Mutating a nanobody against a viral glutaredoxin

The target, a viral glutaredoxin: MKIEIYGIPEELFKCPGCIAAVDFCKSYSFDYEFIPVLIKDESPIGFRYDIERIDECKTRANKDTRPRQYPQIFVDDKWIGGYQTFKEKYEAGEL

The starting nanobody binder (both chains numbered sequentially): QVQLVESGGGLVQAGGSLRLSCAASGFTVSIFPIGWYRQAPGKQRELVAAIYSNGSTEYADFVKGRFTISRGNAKNTVYLQMNSLSVEDTAVYYCATRVLTRDIFDSRDYWGQGTQVTVSS

Predicted structure:
Amino acid sequence: MKIEIYGIPEELFKCPGCIAAVDFCKSYSFDYEFIPVLIKDESPIGFRYDIERIDECKTRANKDTRPRQYPQIFVDDKWIGGYQTFKEKYEAGEL
Amino acid sequence: QVQLVESGGGLVQAGGSLRLSCAASGFTVSIFPIGWYRQAPGKQRELVAAIYSNGSTEYADFVKGRFTISRGNAKNTVYLQMNSLSVEDTAVYYCATRVLTRDIFDSRDYWGQGTQVTVSS
Repeated sequence: MKIEIYGIPEELFKCPGCIAAVDFCKSYSFDYEFIPVLIKDESPIGFRYDIERIDECKTRANKDTRPRQYPQIFVDDKWIGGYQTFKEKYEAGEL
Repeated sequence: QVQLVESGGGLVQAGGSLRLSCAASGFTVSIFPIGWYRQAPGKQRELVAAIYSNGSTEYADFVKGRFTISRGNAKNTVYLQMNSLSVEDTAVYYCATRVLTRDIFDSRDYWGQGTQVTVSS
């Protein structure tokens, strides 16, 4: 099972769904990749958008607009949605 | 409403120490990055130190290990401990944050009013 999590890195902003998704993967020892959509920036008050990764996420999720809420989770290249949907589908055996 | 209030500035002799405080309201200091900045007369405002959500820190090169940024979550306050002060540290010191309001594309910057630090020789 290949898991990819587009999200906000914990060192920038607290994203409870992102933290929960990573912790869920760690607790089950899943292989996962965390793909940050914001990057720490040395300019005042510190971040910039990784537009390339945001547009990648949009395209992979087959969305008309850039995703504004995070995390966005993919399992085996299929868009799942946020953490709650990922957890529920895993526990139901639907992944 | 987001508000930042600096305190702890004043007059100090060269070689001395001060501790600045940035009391925050309207958000929790552990969620968003908070930075200390300074502006001397006739100069641009410059970063001094930053603390990020996970507690990691960043310092400007001129700090040279003399300053320490920290966070007191119980008091919702960020601190700047300044040691070994020199005349070149004389400036107004500001704390600032960038808050996400609705989503990742809707951010706002907030600045305190500043606190004066004056280092005498």

All structures and binding effects here are computed predictions, not measurements.

1. Q: Binder Ser53, in CDR2, hydrogen-bonds to the backbone of target Glu10 and touches Phe13, while Leu100, in CDR3, lies against target Phe13 and Phe47. Does mutating serine 53 to glutamate and leucine 100 to isoleucine leave binding unchanged? A: No, predicted binding goes down sharply, so the starting design remains the template, the best design so far. The variant cannot be placed reliably on the target. Repulsion from target Glu10 and Glu11, or poorer packing by the branched isoleucine, could be responsible.

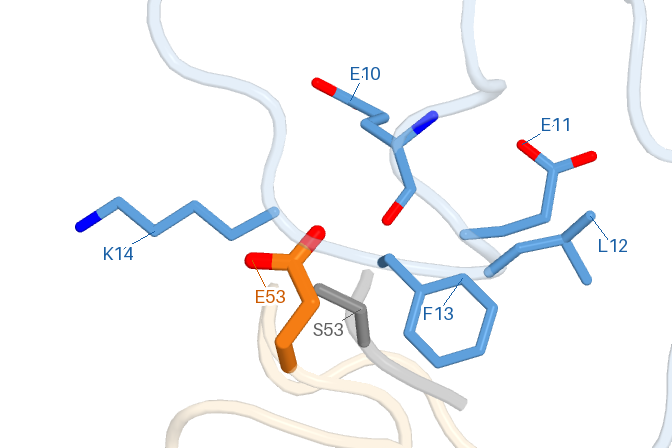
Serine 53 to glutamate, with the old side chain gray, the new one orange, and target residues Glu10 through Lys14 blue. Here and below, any dashes link polar atoms that lie close in one sampled model; the discussion ignores those that don't recur across predictions.

2. Q: Binder Phe32, in CDR1, rests against target Phe13. Is binding gained or reduced on mutating phenylalanine 32 to tyrosine? A: Reduced, by prediction, and the template stays. No dependable binding arrangement emerges. Tyrosine adds only a hydroxyl, which suggests that this aromatic contact has little room for a polar group.

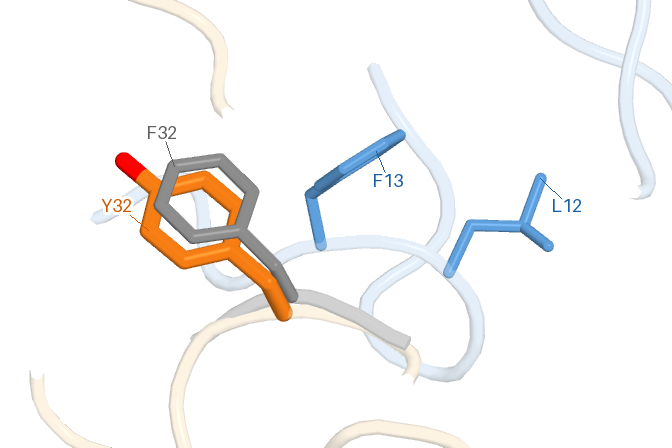
Phenylalanine 32 to tyrosine, beside target Leu12 and Phe13.

3. Q: Binder Asn54, in CDR2, touches target Glu10 and Glu11, and Arg98, in CDR3, lies along target Ile45 and Phe47. Does the variant with asparagine 54 to arginine and arginine 98 to tyrosine bind less well than the template? A: Yes, it is predicted to bind far less well. Its contacts are uncertain. An arginine near two glutamates looks attractive, but its bulk may not fit, or a rigid ring may replace the flexible Arg98 poorly.

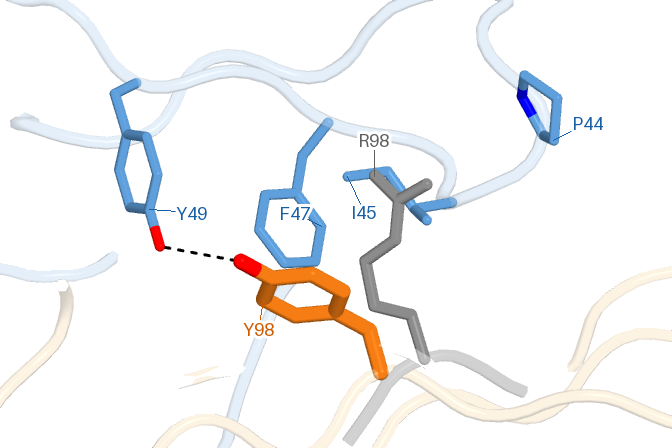
Arginine 98 to tyrosine, with target Pro44, Ile45, Phe47 and Tyr49.

4. Q: Binder Ser30, in CDR1, only grazes target Lys14, as Ser107, in CDR3, does target Phe47 and Tyr49. Does mutating serine 30 to alanine and serine 107 to threonine leave binding unchanged? A: No, computed binding goes down steeply, and neither mutation is kept. The complex is poorly defined, and such faint original contacts do not explain so large a loss.

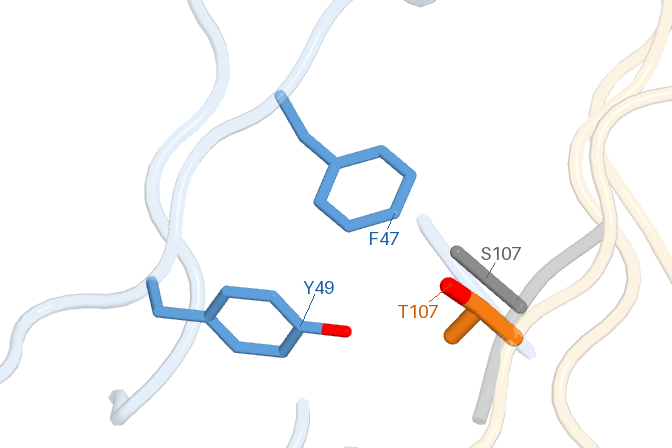
Serine 107 to threonine, near target Phe47 and Tyr49.

5. Q: Binder Tyr52, in CDR2, leans on Lys40 in a target strand. Is binding gained or reduced on mutating tyrosine 52 to asparagine? A: Predicted binding is reduced, and the variant's position on the target is unclear. A short, polar asparagine probably lacks the nonpolar surface needed to cover the hydrocarbon part of the lysine.

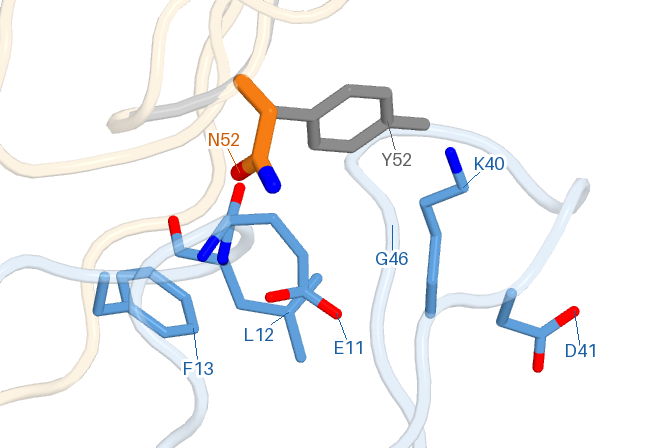
Tyrosine 52 to asparagine, overlaid on the template's pose, with target residues including Glu11 and Lys40.

6. Q: Binder Phe105, in CDR3, nestles among target Tyr49, Ile54, Arg66 and Arg68. Does the phenylalanine 105 to isoleucine variant bind less well than the template? A: Yes, far less well in the prediction, which offers no trustworthy placement. Hydrophobicity alone seems insufficient here. A flat ring can lie against tyrosine and arginine side chains in a way that isoleucine cannot.

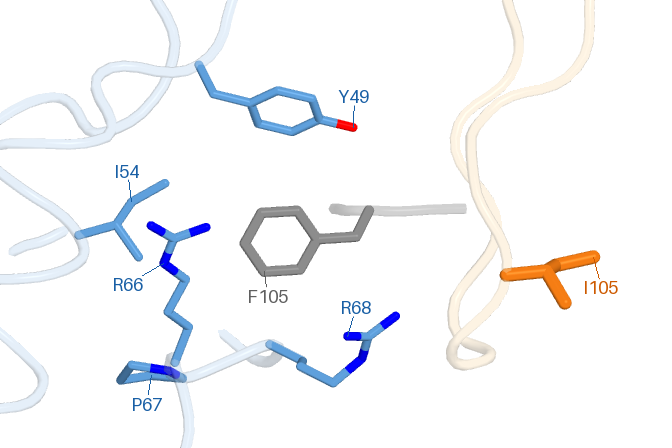
Phenylalanine 105 to isoleucine, overlaid on the template's pose, among target Tyr49, Ile54, Arg66 and Arg68.

7. Q: In the binder's CDR3, Arg98 contacts target Ile45 and Phe47, while Asp106 just brushes target Tyr49. Does mutating arginine 98 to leucine and aspartate 106 to valine leave binding unchanged? A: No, modelled binding goes down greatly, and new contacts cannot be assigned. Leucine might seem suited to this nonpolar patch, but arginine's reach may matter, or either lost charge may help shape the loop.

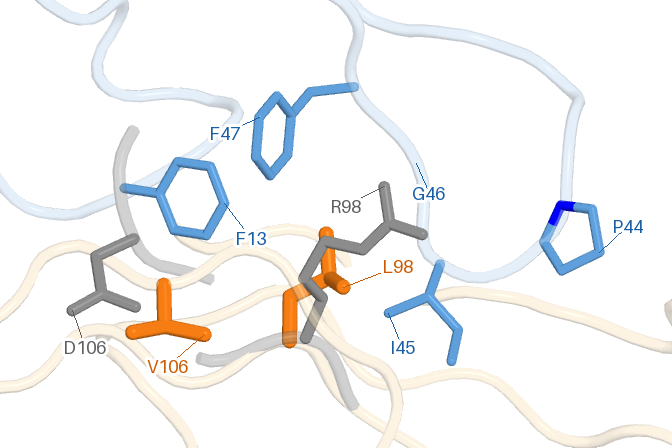
Arginine 98 to leucine and aspartate 106 to valine, overlaid on the template's pose, with target Phe13, Ile45 and Phe47.

8. Q: Binder Asp103, in CDR3, forms a salt bridge with target Arg68, and binder Phe105 touches target Tyr49, Ile54, Arg66 and Arg68. Is binding gained or reduced with aspartate 103 to glutamate and phenylalanine 105 to isoleucine? A: Greatly reduced, as computed, with no reliable structure. Ile105 alone gives a large loss in variant 6, so the effect of the longer acid remains unknown.

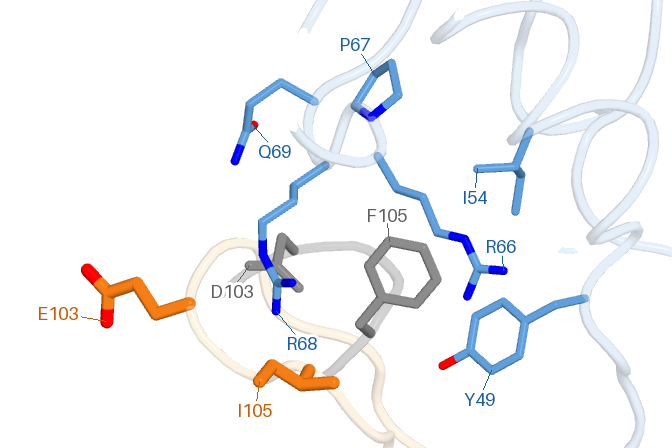
Aspartate 103 to glutamate and phenylalanine 105 to isoleucine, overlaid on the template's pose, near target Tyr49, Ile54, Arg66 and Arg68.

9. Q: Binder Tyr52 meets target Lys40, and binder Arg98 meets target Ile45 and Phe47. Does the variant with tyrosine 52 to asparagine and arginine 98 to isoleucine bind less well than the template? A: Yes, it is expected to bind far less well, and its placement is doubtful. The loss exceeds that of Asn52 alone, suggesting that Ile98 adds harm, perhaps through its shorter reach or missing charge.

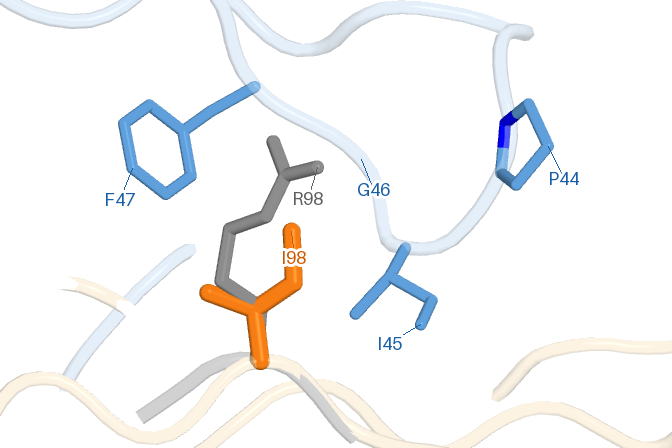
Arginine 98 to isoleucine, overlaid on the template's pose, beside target Pro44 through Phe47.

10. Q: Binder Ile31, in CDR1, shares a backbone-to-backbone hydrogen bond with target Lys14. Does mutating isoleucine 31 to tyrosine leave binding unchanged? A: No, predicted binding goes up, and this variant becomes the template. Tyr31 keeps the hydrogen bond and also lies against Lys14. The ring probably gives the long, positively charged lysine a broad surface to rest on, adding a contact without disturbing the backbone.

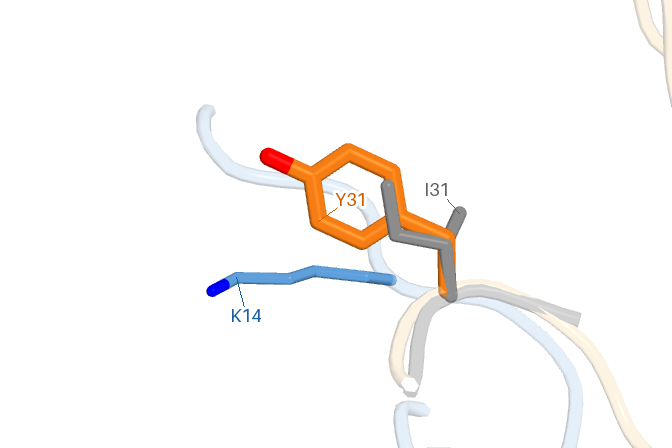
Isoleucine 31 to tyrosine, beside target Lys14.

11. Q: Binder Phe32 and Leu100 both touch target Phe13, and the leucine also reaches target Phe47. Is binding gained or reduced with phenylalanine 32 to tryptophan and leucine 100 to valine? A: Strongly reduced, by prediction, so the Tyr31 template stays. The bound geometry is uncertain. Tryptophan may crowd this hydrophobic cluster, or valine may leave a gap in it.

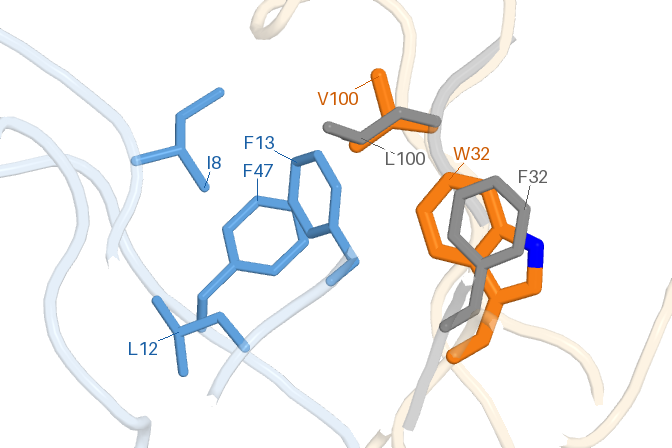
Phenylalanine 32 to tryptophan and leucine 100 to valine, with target Ile8, Leu12, Phe13 and Phe47.

12. Q: Binder Ile34, in CDR1, has marginal contact with target Ile45, while binder Asp103 pairs with target Arg68. Does the variant with isoleucine 34 to tyrosine and aspartate 103 to glutamine bind less well than the template? A: Yes, far less well in the model, with no clear binding mode. Neutral glutamine cannot keep the salt bridge, but a bulky Tyr34 could also disturb the nanobody's own packing.

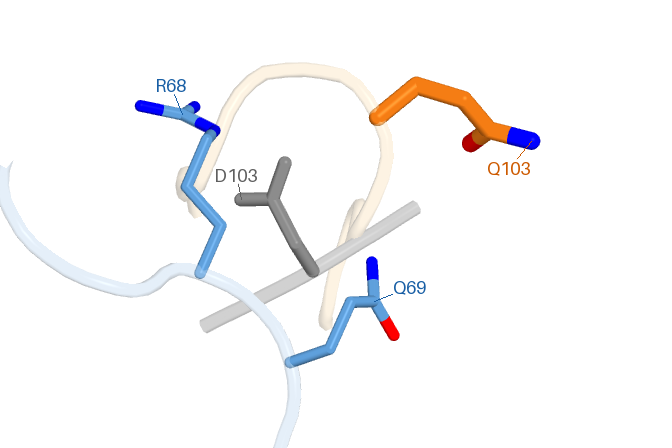
Aspartate 103 to glutamine, overlaid on the template's pose, near target Arg68 and Gln69.

13. Q: In the binder's CDR1, Tyr31 holds target Lys14 through packing and a backbone hydrogen bond, and Pro33 sits against target Phe13 and Ile45. Does mutating tyrosine 31 to glutamine and proline 33 to arginine leave binding unchanged? A: No, expected binding goes down heavily, and the interface is unresolved. Losing the ring could contribute, as could putting a long, charged residue where a compact proline meets nonpolar neighbours.

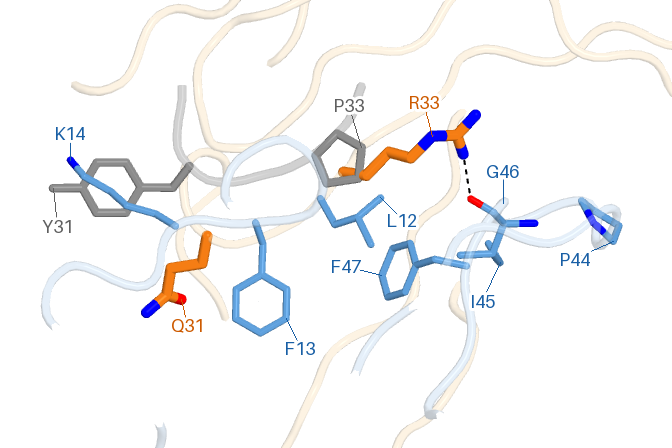
Tyrosine 31 to glutamine and proline 33 to arginine, with target residues including Phe13, Lys14 and Ile45.

14. Q: Binder Asp106 makes no consistent contact with the target in this template. Is binding gained or reduced on mutating aspartate 106 to serine? A: Predicted binding is sharply reduced, and the variant has no dependable placement. The contacts do not explain this. The aspartate may help hold CDR3 in shape.

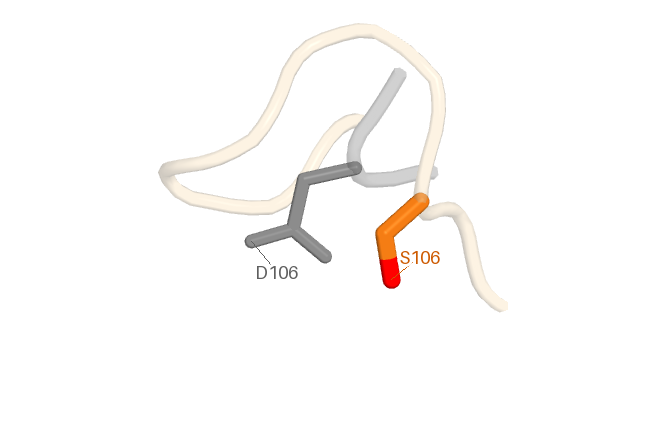
Aspartate 106 to serine, overlaid on the template's pose, with no target residue close enough to draw.

15. Q: Binder Ser53 now shares a backbone hydrogen bond with target Glu11 and touches target Phe13. Does the serine 53 to lysine variant bind less well than the template? A: Yes, it is computed to bind far less well, despite the target's nearby glutamates. Its contacts are unclear. Together with variant 1, which carries the opposite charge here alongside a second mutation, this suggests that small size matters more than charge.

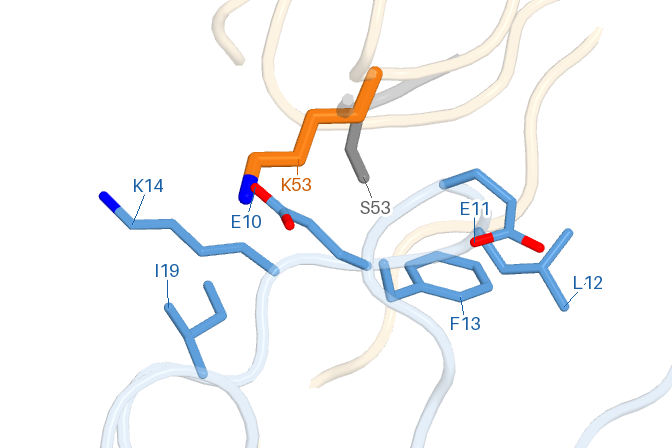
Serine 53 to lysine, with target Glu10 through Lys14 and Ile19.

16. Q: Binder Ser107 rests against target Phe47 in this template. Does mutating serine 107 to threonine, this time alone, leave binding unchanged? A: No, predicted binding goes down. The binder shifts, and Thr107 meets target Tyr49 instead. Binder Pro33 gains contact with target Phe47, and binder Arg98 gains a salt bridge to target Asp41 and a hydrogen bond to Ser43. However, binder Leu100 leaves target Phe47, and binder Asp103 loses its packing and salt bridge with target Arg68. The extra methyl apparently costs more than the new contacts repay.

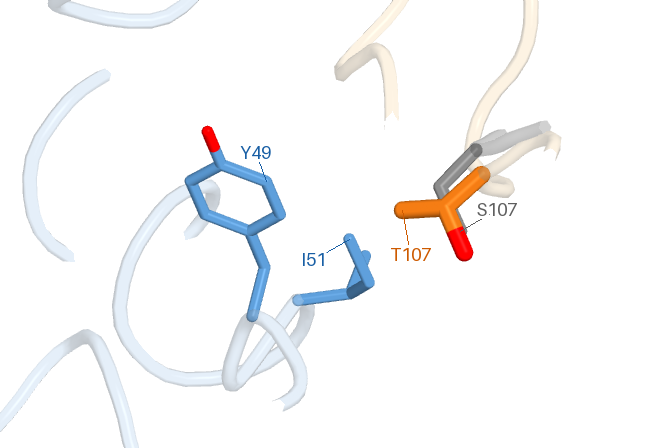
Serine 107 to threonine, with the template overlaid on the variant's pose, near target Tyr49 and Ile51.

17. Q: Binder Tyr31 lies against target Lys14, and their backbones share a hydrogen bond. Is binding gained or reduced on mutating tyrosine 31 to valine? A: Greatly reduced, as modelled, so Tyr31 stays. No convincing complex emerges. Valine branches near the backbone like the original isoleucine but is shorter, and probably cannot cover the lysine as the ring does.

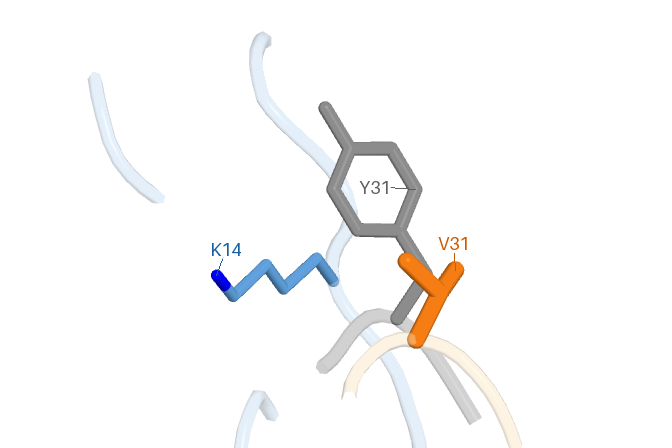
Tyrosine 31 to valine, beside target Lys14.

18. Q: Binder Phe105 occupies the site between target Tyr49, Ile54, Arg66 and Arg68. Does the phenylalanine 105 to asparagine variant bind less well than the template? A: Yes, it is predicted to bind less well. The binder adopts a different pose, with Asn105 only skimming target Ile51, Asp55 and Arg66. Since neither isoleucine nor asparagine replaces it successfully, the ring probably anchors this part of CDR3.

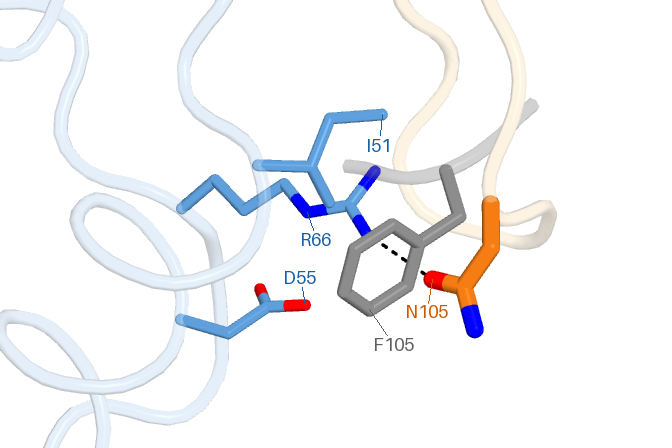
Phenylalanine 105 to asparagine, with the template overlaid on the variant's pose, near target Ile51, Asp55 and Arg66.

19. Q: Binder Tyr52 contacts target Glu11 and Lys40, while Arg102, in CDR3, scarcely reaches target Gln69. Does mutating tyrosine 52 to leucine and arginine 102 to phenylalanine leave binding unchanged? A: No, predicted binding goes up, and both mutations are kept. Leu52 retains both contacts and adds target Pro44, whereas Phe102 only brushes target Arg68 and Gln69. Binder Ser53 gains a hydrogen bond to the backbone of target Phe13, and binder Ile104 gains contact with target Arg68. Leucine may fit more snugly, or removing a positive charge near Arg68 may help. Neither mutation can be credited alone.

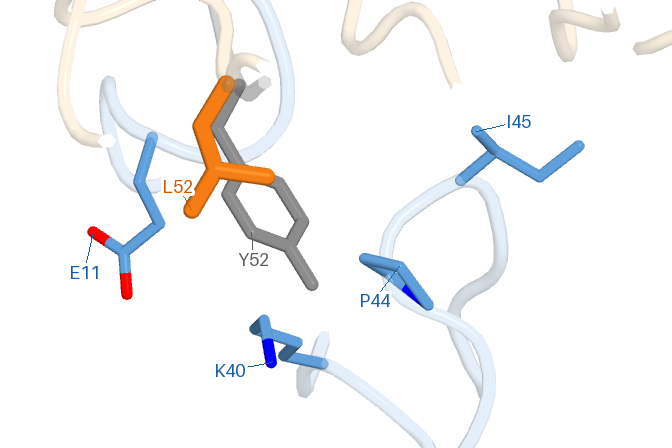
Tyrosine 52 to leucine, with target Glu11, Lys40, Pro44 and Ile45.

The best design overall is variant 19, carrying isoleucine 31 to tyrosine, tyrosine 52 to leucine and arginine 102 to phenylalanine. It is predicted to bind far better than the starting design, with moderate confidence in the modelled interface.

Its sequence: QVQLVESGGGLVQAGGSLRLSCAASGFTVSYFPIGWYRQAPGKQRELVAAILSNGSTEYADFVKGRFTISRGNAKNTVYLQMNSLSVEDTAVYYCATRVLTFDIFDSRDYWGQGTQVTVSS

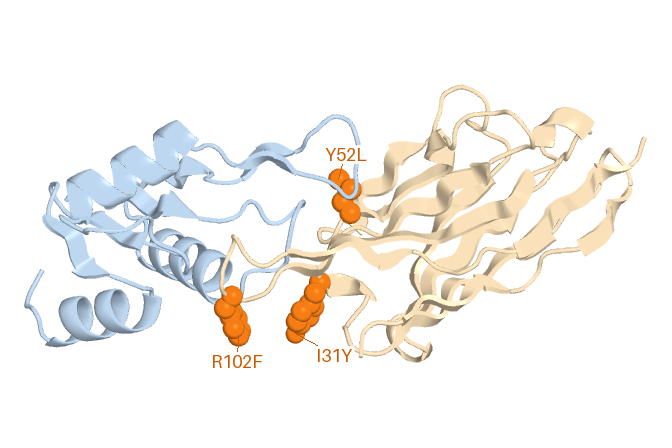
The whole final complex, with the target pale blue, the binder pale orange, and side chains that differ from the start as orange spheres.

What does this target want from a binder? The predictions favor closely fitted nonpolar side chains around target Phe13, Ile45 and Phe47, supplied by binder Phe32, Pro33 and Leu100, with the long Arg98 alongside. They favor an aromatic ring at binder position 31 against target Lys14, and another at 105 among target Tyr49, Ile54, Arg66 and Arg68. Next to that ring, the binder's acidic Asp103 pairs with target Arg68, and its Ile104, never varied, contacts target Ile8, Tyr49, Arg68 and Tyr70. Binder position 52 appears to need nonpolar bulk near target Lys40 and Pro44, with leucine faring best in the company of Phe102.

The predictions also favor keeping the binder's small serines at 53 and 107, and Asp106 despite its lack of steady contact. They argue against enlarging Phe32, removing the rings at 31 or 105, or adding a long charged side chain simply because an opposite charge is near. Replacing Pro33, Arg98, Leu100 or Asp103 also looks risky, although that evidence comes only from paired mutations.